Interviewer: The target is the DUF1330 domain-containing protein from a Burkholderiaceae bacterium, and the binder is a nanobody, with each chain numbered sequentially from its first residue. Every structure and binding outcome we discuss comes from a computer model's prediction, not from a measurement.
Target sequence: MPAYLVGTIRITDDSRWQQYVKRVGATFTAQGGKVLFRAVSAAQLNGQAHGDRIVVAEFADLQALKRWHDSAEYQELIALREAGADVVLTAYET
Starting binder sequence: DVQLQESGGGLVQAGGSLRLSCAASGSISSMKFVGWWRQAPGKEREFVARILKGKSDYLADSVKGRFTISIDSAENTLALQMNRLKPEDTAVYYCFAYRSSEYWGQGTQVTVSS

Modelled complex:
């Protein structure tokens, strides 16, 4: 059953964030992940969102998602991710 | 501008222990991200462990429960304590740090004999 990575993002350094975004795509592809969409908050309908941007990626299963997260290529990018934004990543199963 | 130098590698029998150290030319405790990667001959580089400052440590599944990563502020070093070593842990181990850009050490060889 597919697993989904949901990231919520508050950009703190746009230049560093764009560098991260340019490099992260290859890490998804290497582990069979696919970005379904990225979006920007349009309205807060209830509660308080963590950030104003979201990314959703799909993996074949939770094991593939965890393999992506633990990969050498992705872990190397975490420093750049943190330099560019405050990010929450959550894995979901269906 | 950061220079990193690993030490503490060597030959050890399976089941043994080693402690790797990574010395930095700047303050290692001030860096937001530090860690260890390894590469065995003919294989791709593999993530081992990292510290994200202000958050928790994270270790690869293959080394959880056997390895510990830490910062020694007094010695200004990043350490990797490796226990219950296995032959598959044989690799060159690289220190990594980020401060505005990525910095890598030269590597230290760890060889685990069966």
């Amino acid at each position: 059953m597919p697993a989904y990575l949901v990231g919520t993002i508050r950009i703190t350094d746009d230049s560093r964030w764009q560098q991260y975004v340019k490099r992260v795509g290859a890490t998804f592809t290497a582990q069979g992940g696919k970005v379904l969409f990225r979006a920007v908050s349009a309205a807060q309908l209830n509660g308080q969102a963590h950030g104003d941007r979201i990314v959703v990626a799909e993996f074949a299963d939770l094991q593939a998602l965890k393999r992506w997260h633990d990969s050498a290529e992705y872990q190397e990018l975490i420093a750049l991710r943190e330099a560019g934004a405050d990010v929450v990543l959550t894995a979901y199963e269906t | 501008d950061v220079q990193l130098q690993e030490s503490g590698g060597g030959l050890v029998q399976a089941g043994g222990s080693l402690r790797l150290s990574c010395a930095a030319s700047g303050s290692i405790s001030s860096m937001k991200f530090v860690g260890w990667w390894r590469q065995a001959p003919g294989k791709e580089r593999e993530f081992v462990a990292r510290i994200l400052k202000g958050k928790s440590d994270y270790l690869a599944d293959s080394v959880k429960g056997r390895f510990t990563i830490s910062i020694d502020s007094a010695e200004n070093t990043l350490a990797l304590q490796m226990n219950r070593l296995k032959p598959e842990d044989t690799a060159v181990y690289y220190c990594f740090a980020y401060r505005s850009s990525e910095y890598w050490g030269q590597g230290t060889q760890v060889t685990v004999s069966s």

Interviewer: Is binding gained or reduced with E102->F?

Designer: E102 sits in the binder's CDR3. In the starting design it forms a salt bridge with the target's R23, though it also lies near the target's E76, which carries the same charge. Binding is predicted to be reduced, and by a lot, so the incumbent stays as it is. The model can't place this candidate with confidence, which leaves no new contacts to read. A plausible reason is that a large, greasy ring is a poor stand-in for a smaller, charged side chain here.

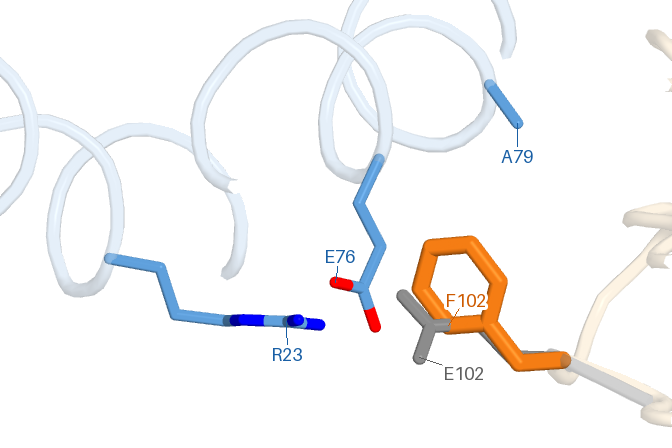
Close-up of E102->F, with the old side chain in gray, the new one in orange and the target's R23, E76 and A79 in blue. Here and below, any dashes link polar atoms that lie close in one sampled model; the text follows the consensus of the predictions, so the two can differ.

Interviewer: I was wondering whether you might tell me if the F96->W + Y98->L + E102->S change makes this binder a weaker binder of the target.

Designer: All three positions are in CDR3. F96 rests against the target's E76, Y98 hydrogen-bonds to R16 and lies over A79 and A83, and E102 holds the salt bridge with R23. Yes, a much weaker binder, by prediction, and the incumbent is kept. The binding pose is too uncertain to interpret. Y98 and E102 both lose the groups behind their polar contacts, which may contribute, but the edits come together and can't be blamed separately.

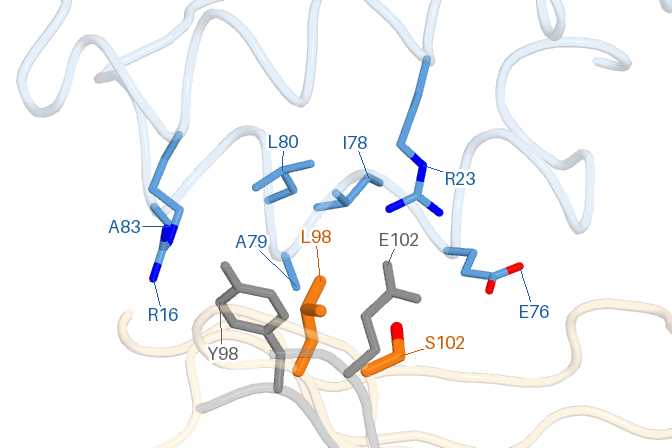
Close-up of Y98->L and E102->S beside the target's R16, R23, E76, I78, A79, L80 and A83.

Interviewer: How does F33->W look for binding?

Designer: F33 is in CDR1, where its ring lies against the target's I78 and A79, a small greasy patch. Poor: predicted binding deteriorates badly, and F33 stays. The model finds no dependable placement for W33. Tryptophan is still aromatic and greasy, so the likeliest problem is its extra size.

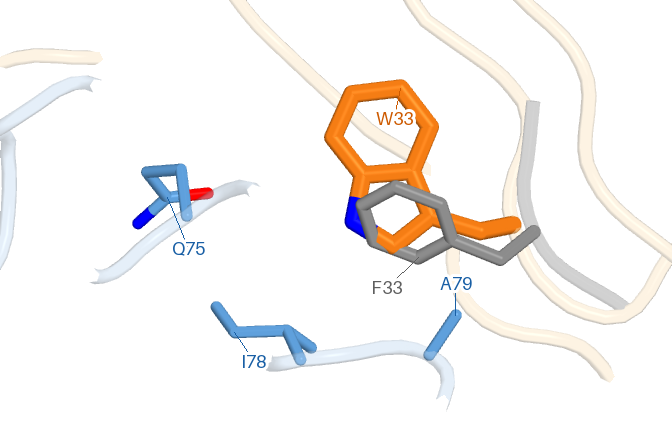
Close-up of F33->W beside the target's Q75, I78 and A79.

Interviewer: Does F33->S make this binder a weaker binder of the target?

Designer: This is the same CDR1 position, with F33 again covering the target's I78 and A79. Yes, far weaker in the prediction, so the incumbent is unchanged. Again the pose can't be trusted. Serine is small and polar, so it probably gives up most of the greasy contact that phenylalanine offers.

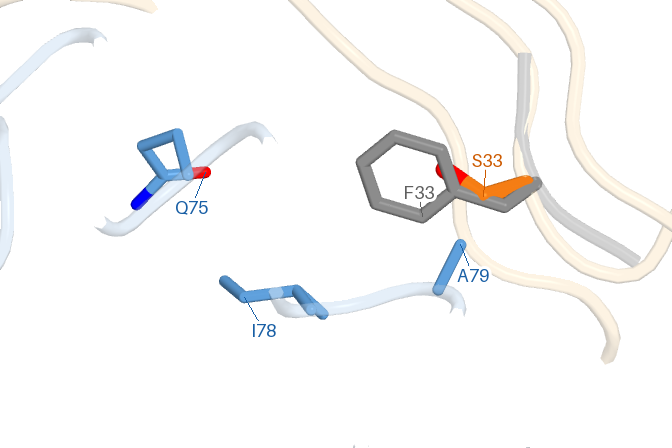
Close-up of F33->S beside the target's Q75, I78 and A79.

Interviewer: Is binding gained or reduced with Y58->W + F96->K + Y98->F?

Designer: Y58, in CDR2, hydrogen-bonds to the target's H69 and D70 and also touches Q75. In CDR3, F96 meets E76, while Y98 reaches R16, A79 and A83. Reduced, according to the prediction, and heavily; none of the edits is carried forward. There is no reliable pose to examine. K96 would put a positive charge near the acidic E76, yet that doesn't rescue the set. Which edit does the damage can't be told from this candidate.

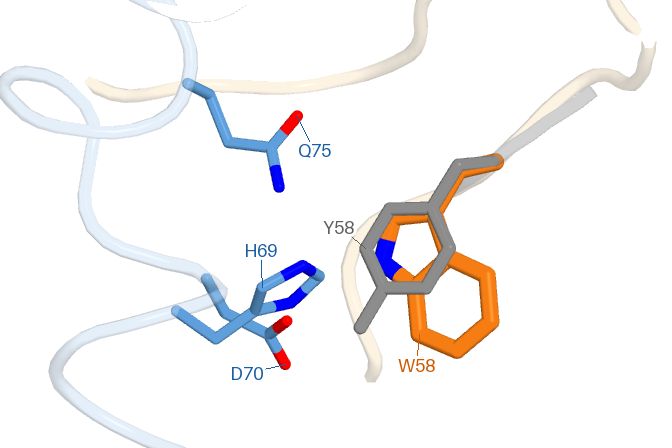
Close-up of Y58->W beside the target's H69, D70 and Q75.

Interviewer: I was wondering whether you might tell me if the L52->H change makes this binder a weaker binder of the target.

Designer: L52 is in CDR2 and lies against the target's E82. Yes, a weaker binder, the model predicts, though the drop is less severe than in the earlier candidates. The incumbent keeps L52. Here the pose is readable: H52 still touches E82 and adds a hydrogen bond to it. Elsewhere, the binder's K32 also reaches E82 and D61 pairs with the target's K66, but W37 loses its hydrogen bond to the backbone of A72 and Y98 no longer touches A83. The contacts don't clearly explain the result.

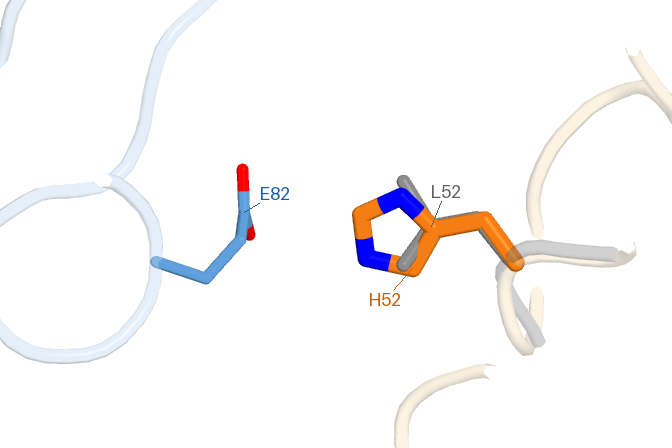
Close-up of L52->H beside the target's E82.

Interviewer: How does K55->L + Y58->I + Y98->A look for binding?

Designer: K55, in CDR2, forms a salt bridge with the target's E82. Y58 holds H69 and D70, and Y98 holds R16, A79 and A83. Poor; binding is predicted to deteriorate sharply, and the incumbent stands. The model gives no trustworthy pose. The set removes a positive charge facing an acid and two aromatic rings, any of which could matter, so the blame is shared.

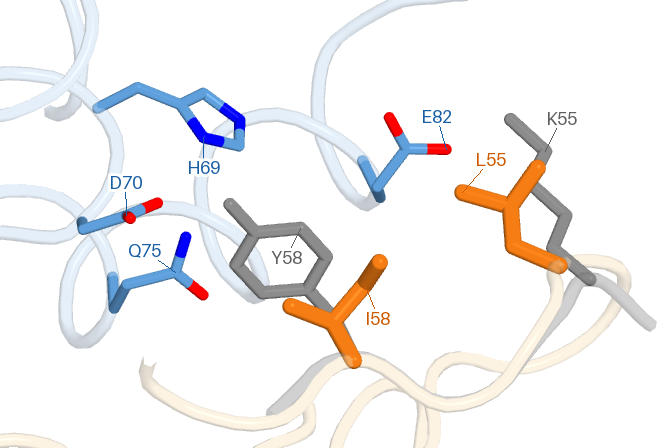
Close-up of Y58->I and K55->L beside the target's H69, D70, Q75 and E82.

Interviewer: Does Y58->K make this binder a weaker binder of the target?

Designer: Now Y58 changes alone, giving up a ring that touches the target's H69, D70 and Q75 and hydrogen-bonds to the first two. Yes, much weaker, by prediction, so Y58 remains. No settled pose emerges. Lysine's charge is opposite to D70's, so charge alone evidently doesn't replace what the tyrosine provides; the missing aromatic ring is a reasonable suspect.

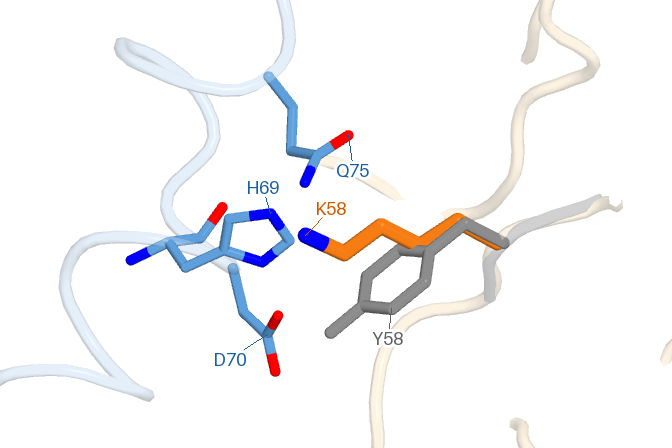
Close-up of Y58->K beside the target's H69, D70 and Q75.

Interviewer: Is binding gained or reduced with F33->E?

Designer: F33 still covers the target's I78 and A79 from CDR1. Reduced, and greatly, in the prediction; the incumbent keeps its phenylalanine. The new side chain can't be placed confidently. A negative charge is an unlikely match for a greasy patch.

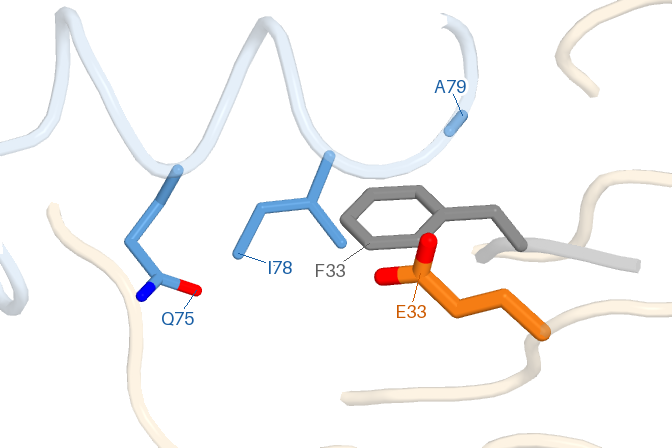
Close-up of F33->E beside the target's Q75, I78 and A79.

Interviewer: I was wondering whether you might tell me if the Y98->W change makes this binder a weaker binder of the target.

Designer: Y98, in CDR3, hydrogen-bonds to the target's R16 and rests against A79 and A83. Not weaker; stronger, in fact, as far as the model can tell. This candidate becomes the incumbent, carrying W98. The new ring lies against A79 and L80, while the R16 hydrogen bond and the A83 contact disappear. The larger greasy surface may make up for the lost polar contact.

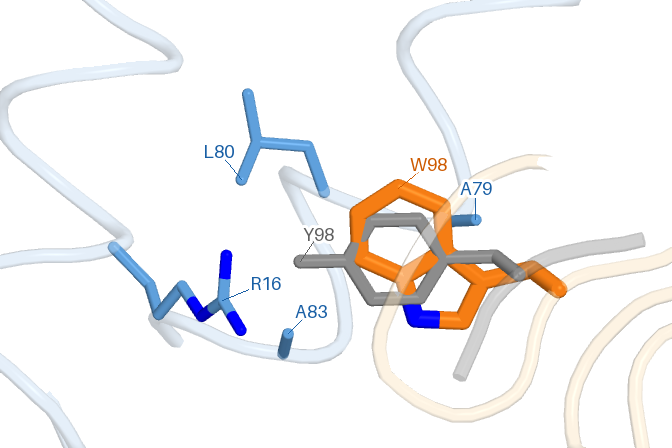
Close-up of Y98->W beside the target's R16, A79, L80 and A83.

Interviewer: Starting from that incumbent, how does L52->Y + S56->G + W98->Y look for binding?

Designer: L52 touches the target's E82, S56 in CDR2 has no steady contact, and W98 covers A79 and L80. The last edit restores the original tyrosine. Promising: predicted binding improves, and all three edits are carried forward. Y52 now meets I78 and E82 and hydrogen-bonds to R81. G56 still touches nothing steadily, and Y98 keeps only A79. Elsewhere, F33 reaches E82, K55 gains a salt bridge with D86, and D61's backbone hydrogen-bonds to D70, while W37's bond to the A72 backbone and E102's salt bridge with R23 are lost. Y52's added reach probably helps, but the credit can't be divided here.

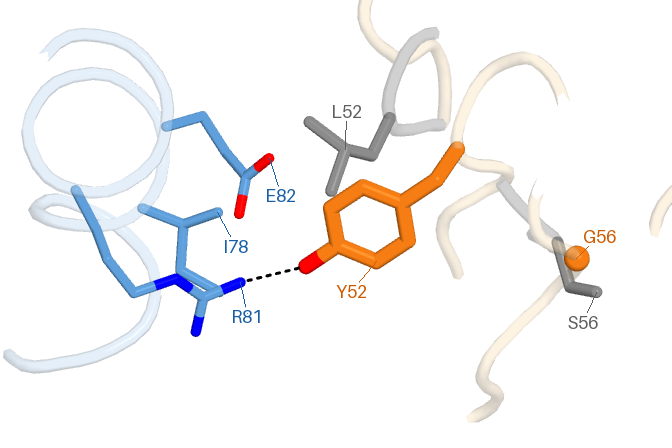
Close-up of L52->Y and S56->G beside the target's I78, R81 and E82.

Interviewer: Does Y52->L + Y58->E + Y98->W make this binder a weaker binder of the target?

Designer: In the incumbent, Y52 holds the target's I78, R81 and E82, Y58 holds H69 and D70, and Y98 touches A79. Yes, far weaker, the model predicts, and all three tyrosines stay. There is no dependable pose. L52 and W98 sat together in the previous incumbent, so suspicion falls on E58, which would bring a negative charge towards the acidic D70. That remains an inference, since G56 is also new since then.

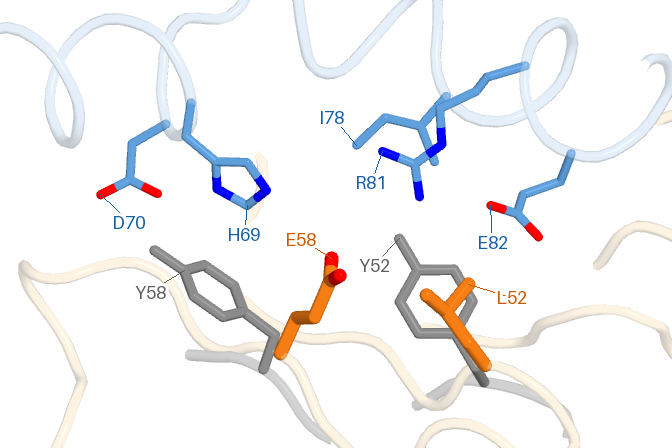
Close-up of Y52->L and Y58->E beside the target's H69, D70, I78, R81 and E82.

Interviewer: Is binding gained or reduced with V34->A?

Designer: V34 is in CDR1 but makes no steady contact with the target. Gained, by prediction, so A34 joins the incumbent. A34 makes no steady contact either. The visible change is at K55, which adds a salt bridge with the target's E82 to the one with D86. Any benefit is therefore probably indirect, perhaps because the smaller side chain lets its neighbours settle differently.

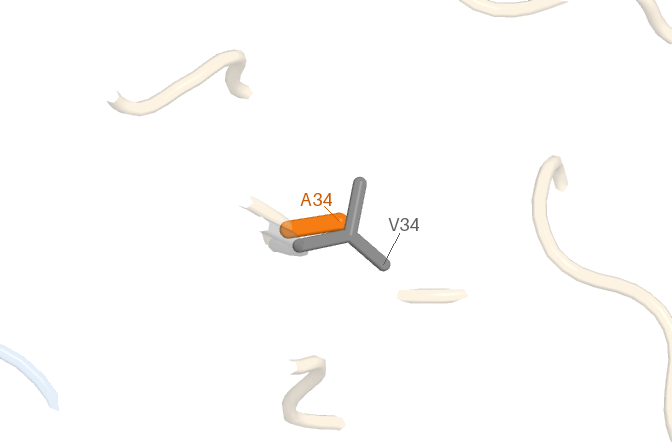
Close-up of V34->A, with no target residue near enough to be drawn.

Interviewer: I was wondering whether you might tell me if the K55->H change makes this binder a weaker binder of the target.

Designer: K55 now has salt bridges with two acidic target residues, E82 and D86. Yes, a much weaker binder in the prediction, and K55 is retained. H55 makes no steady contact with the target, and R50 also loses its hydrogen bond to the backbone of Q75. Histidine is shorter than lysine and mostly uncharged at neutral pH, so it is probably a poor partner for those acids.

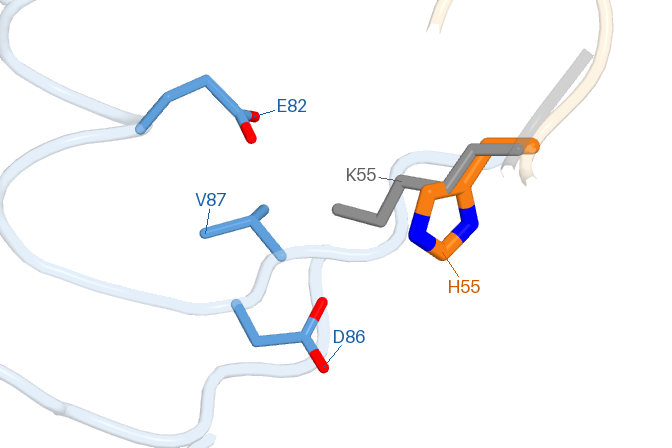
Close-up of K55->H beside the target's E82, D86 and V87.

Interviewer: How does F33->Y look for binding?

Designer: In the incumbent, F33 covers the target's I78, A79 and E82. Unremarkable, with predicted binding about the same, so the incumbent keeps F33. Y33 preserves all those contacts and adds a hydrogen bond to the backbone of A79. Meanwhile R50 loses its bond to the Q75 backbone and K55 its salt bridge with E82. The gain and the losses may roughly cancel.

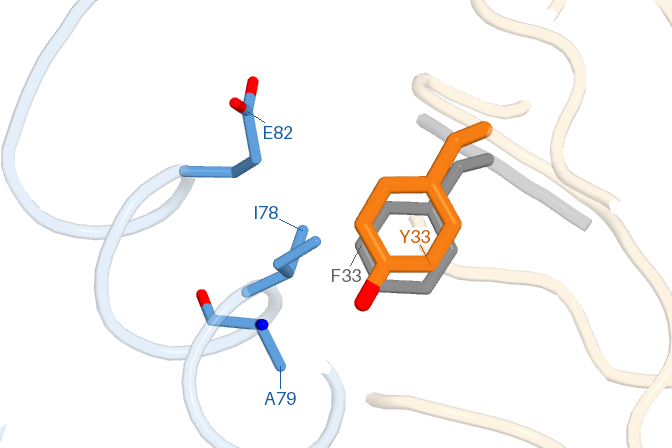
Close-up of F33->Y beside the target's I78, A79 and E82.

Interviewer: Does Y52->F make this binder a weaker binder of the target?

Designer: Y52 touches the target's I78 and E82 and hydrogen-bonds to R81. This edit removes only the hydroxyl group. Yes, weaker, by prediction, though not drastically, and Y52 stays. F52 keeps its contact with I78 and E82 but loses R81, and R50 again loses its bond to the Q75 backbone. The hydroxyl therefore seems to earn its place.

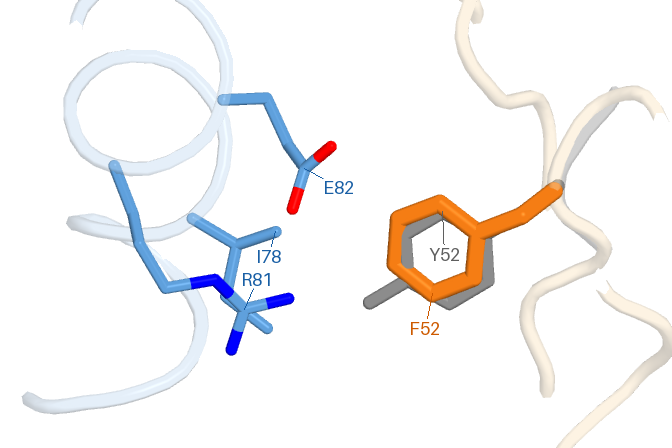
Close-up of Y52->F beside the target's I78, R81 and E82.

Interviewer: Is binding gained or reduced with R50->L + Y58->R + Y98->R?

Designer: R50, in CDR2, hydrogen-bonds to both the side chain and the backbone of the target's Q75 and touches I78. Y58 contacts H69 and D70, with a hydrogen bond to D70, and Y98 rests on A79. Reduced, the model predicts, and severely; the incumbent is untouched. The pose is unresolved. Leucine can't hydrogen-bond to Q75 through its side chain, and two aromatic rings are lost as well, so no single edit can be singled out.

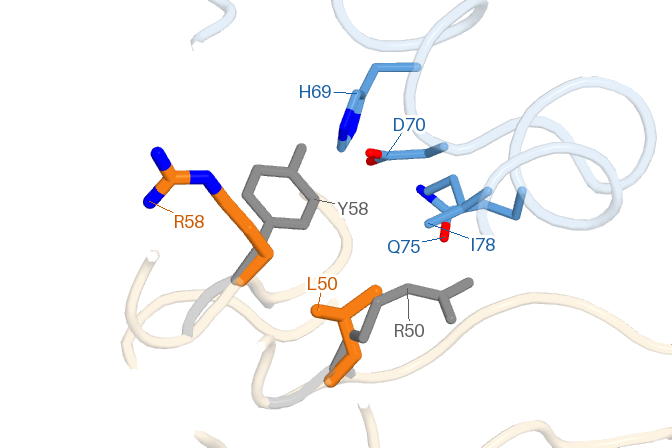
Close-up of Y58->R and R50->L beside the target's H69, D70, Q75 and I78.

Interviewer: I was wondering whether you might tell me if the R50->A change makes this binder a weaker binder of the target.

Designer: R50 is tested alone here, with the same hold on the target's Q75 and I78. Yes, a far weaker binder, according to the prediction, so the arginine stays. The model offers no firm pose. Alanine is too small and nonpolar to replace those hydrogen bonds, which is the likely cost.

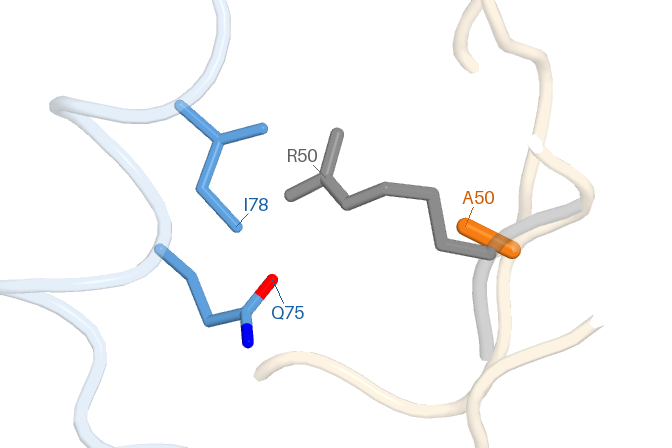
Close-up of R50->A beside the target's Q75 and I78.

Interviewer: How does R50->S + Y52->I + Y98->K look for binding?

Designer: R50 holds the target's Q75 and I78, Y52 holds I78, R81 and E82, and Y98 covers A79. Poor; predicted binding deteriorates heavily, and the incumbent stands. Once more the placement is too uncertain to read. Losing R50 alone was already costly, so that edit probably contributes, but the other two can't be cleared.

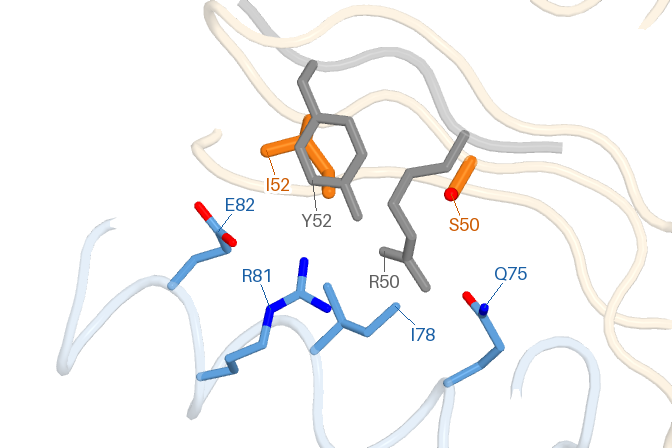
Close-up of Y52->I and R50->S beside the target's Q75, I78, R81 and E82.

Interviewer: Which design is best overall, and how does it differ from the start?

Designer: It's the incumbent that gained V34->A. Against the starting design it carries V34->A + L52->Y + S56->G, with position 98 back to tyrosine. It is predicted to bind far better than the start, though the model is only moderately confident in its interface.
Final binder sequence: DVQLQESGGGLVQAGGSLRLSCAASGSISSMKFAGWWRQAPGKEREFVARIYKGKGDYLADSVKGRFTISIDSAENTLALQMNRLKPEDTAVYYCFAYRSSEYWGQGTQVTVSS

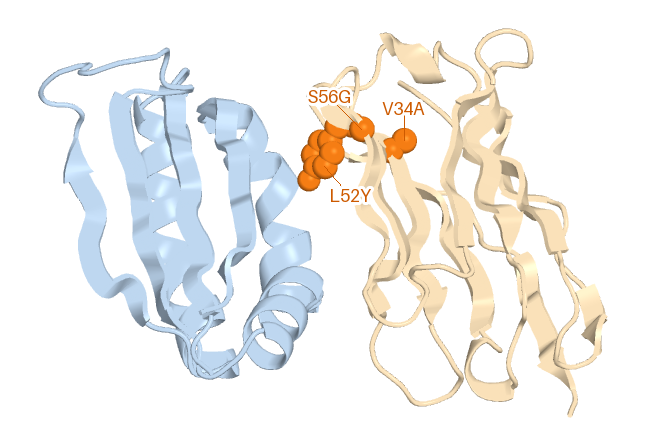
The whole final complex, with the target in pale blue, the binder in pale orange and the side chains that differ from the start as orange spheres.

Interviewer: So what does this target want from a binder?

Designer: The predictions favor a mid-sized aromatic at 33 to cover the target's I78 and A79. Phenylalanine and tyrosine come out about equal, while tryptophan, serine and glutamate each fail alone. At 52 they favor tyrosine, which combines greasy contact with a hydrogen bond to R81; phenylalanine is weaker there, and histidine did worse than the original leucine.

Interviewer: And the charged positions?

Designer: They favor keeping arginine at 50 for Q75, since alanine alone is very costly, and lysine at 55, facing the acidic E82 and D86, where histidine fails. At 58, keep tyrosine beside H69 and D70: lysine fails alone, and every other replacement failed in company, so those are less certain.

Interviewer: What about CDR3?

Designer: At 98, tyrosine and tryptophan both appear in favored designs, touching A79. Leucine, phenylalanine, alanine, arginine and lysine appeared only in losing combinations, so avoiding them is a cautious choice. At 102, phenylalanine is best avoided, but the salt bridge with R23 may not be essential, because it vanished in a design predicted to be better. Finally, alanine at 34 shows that a residue without steady target contact can still matter, for reasons the contacts only hint at.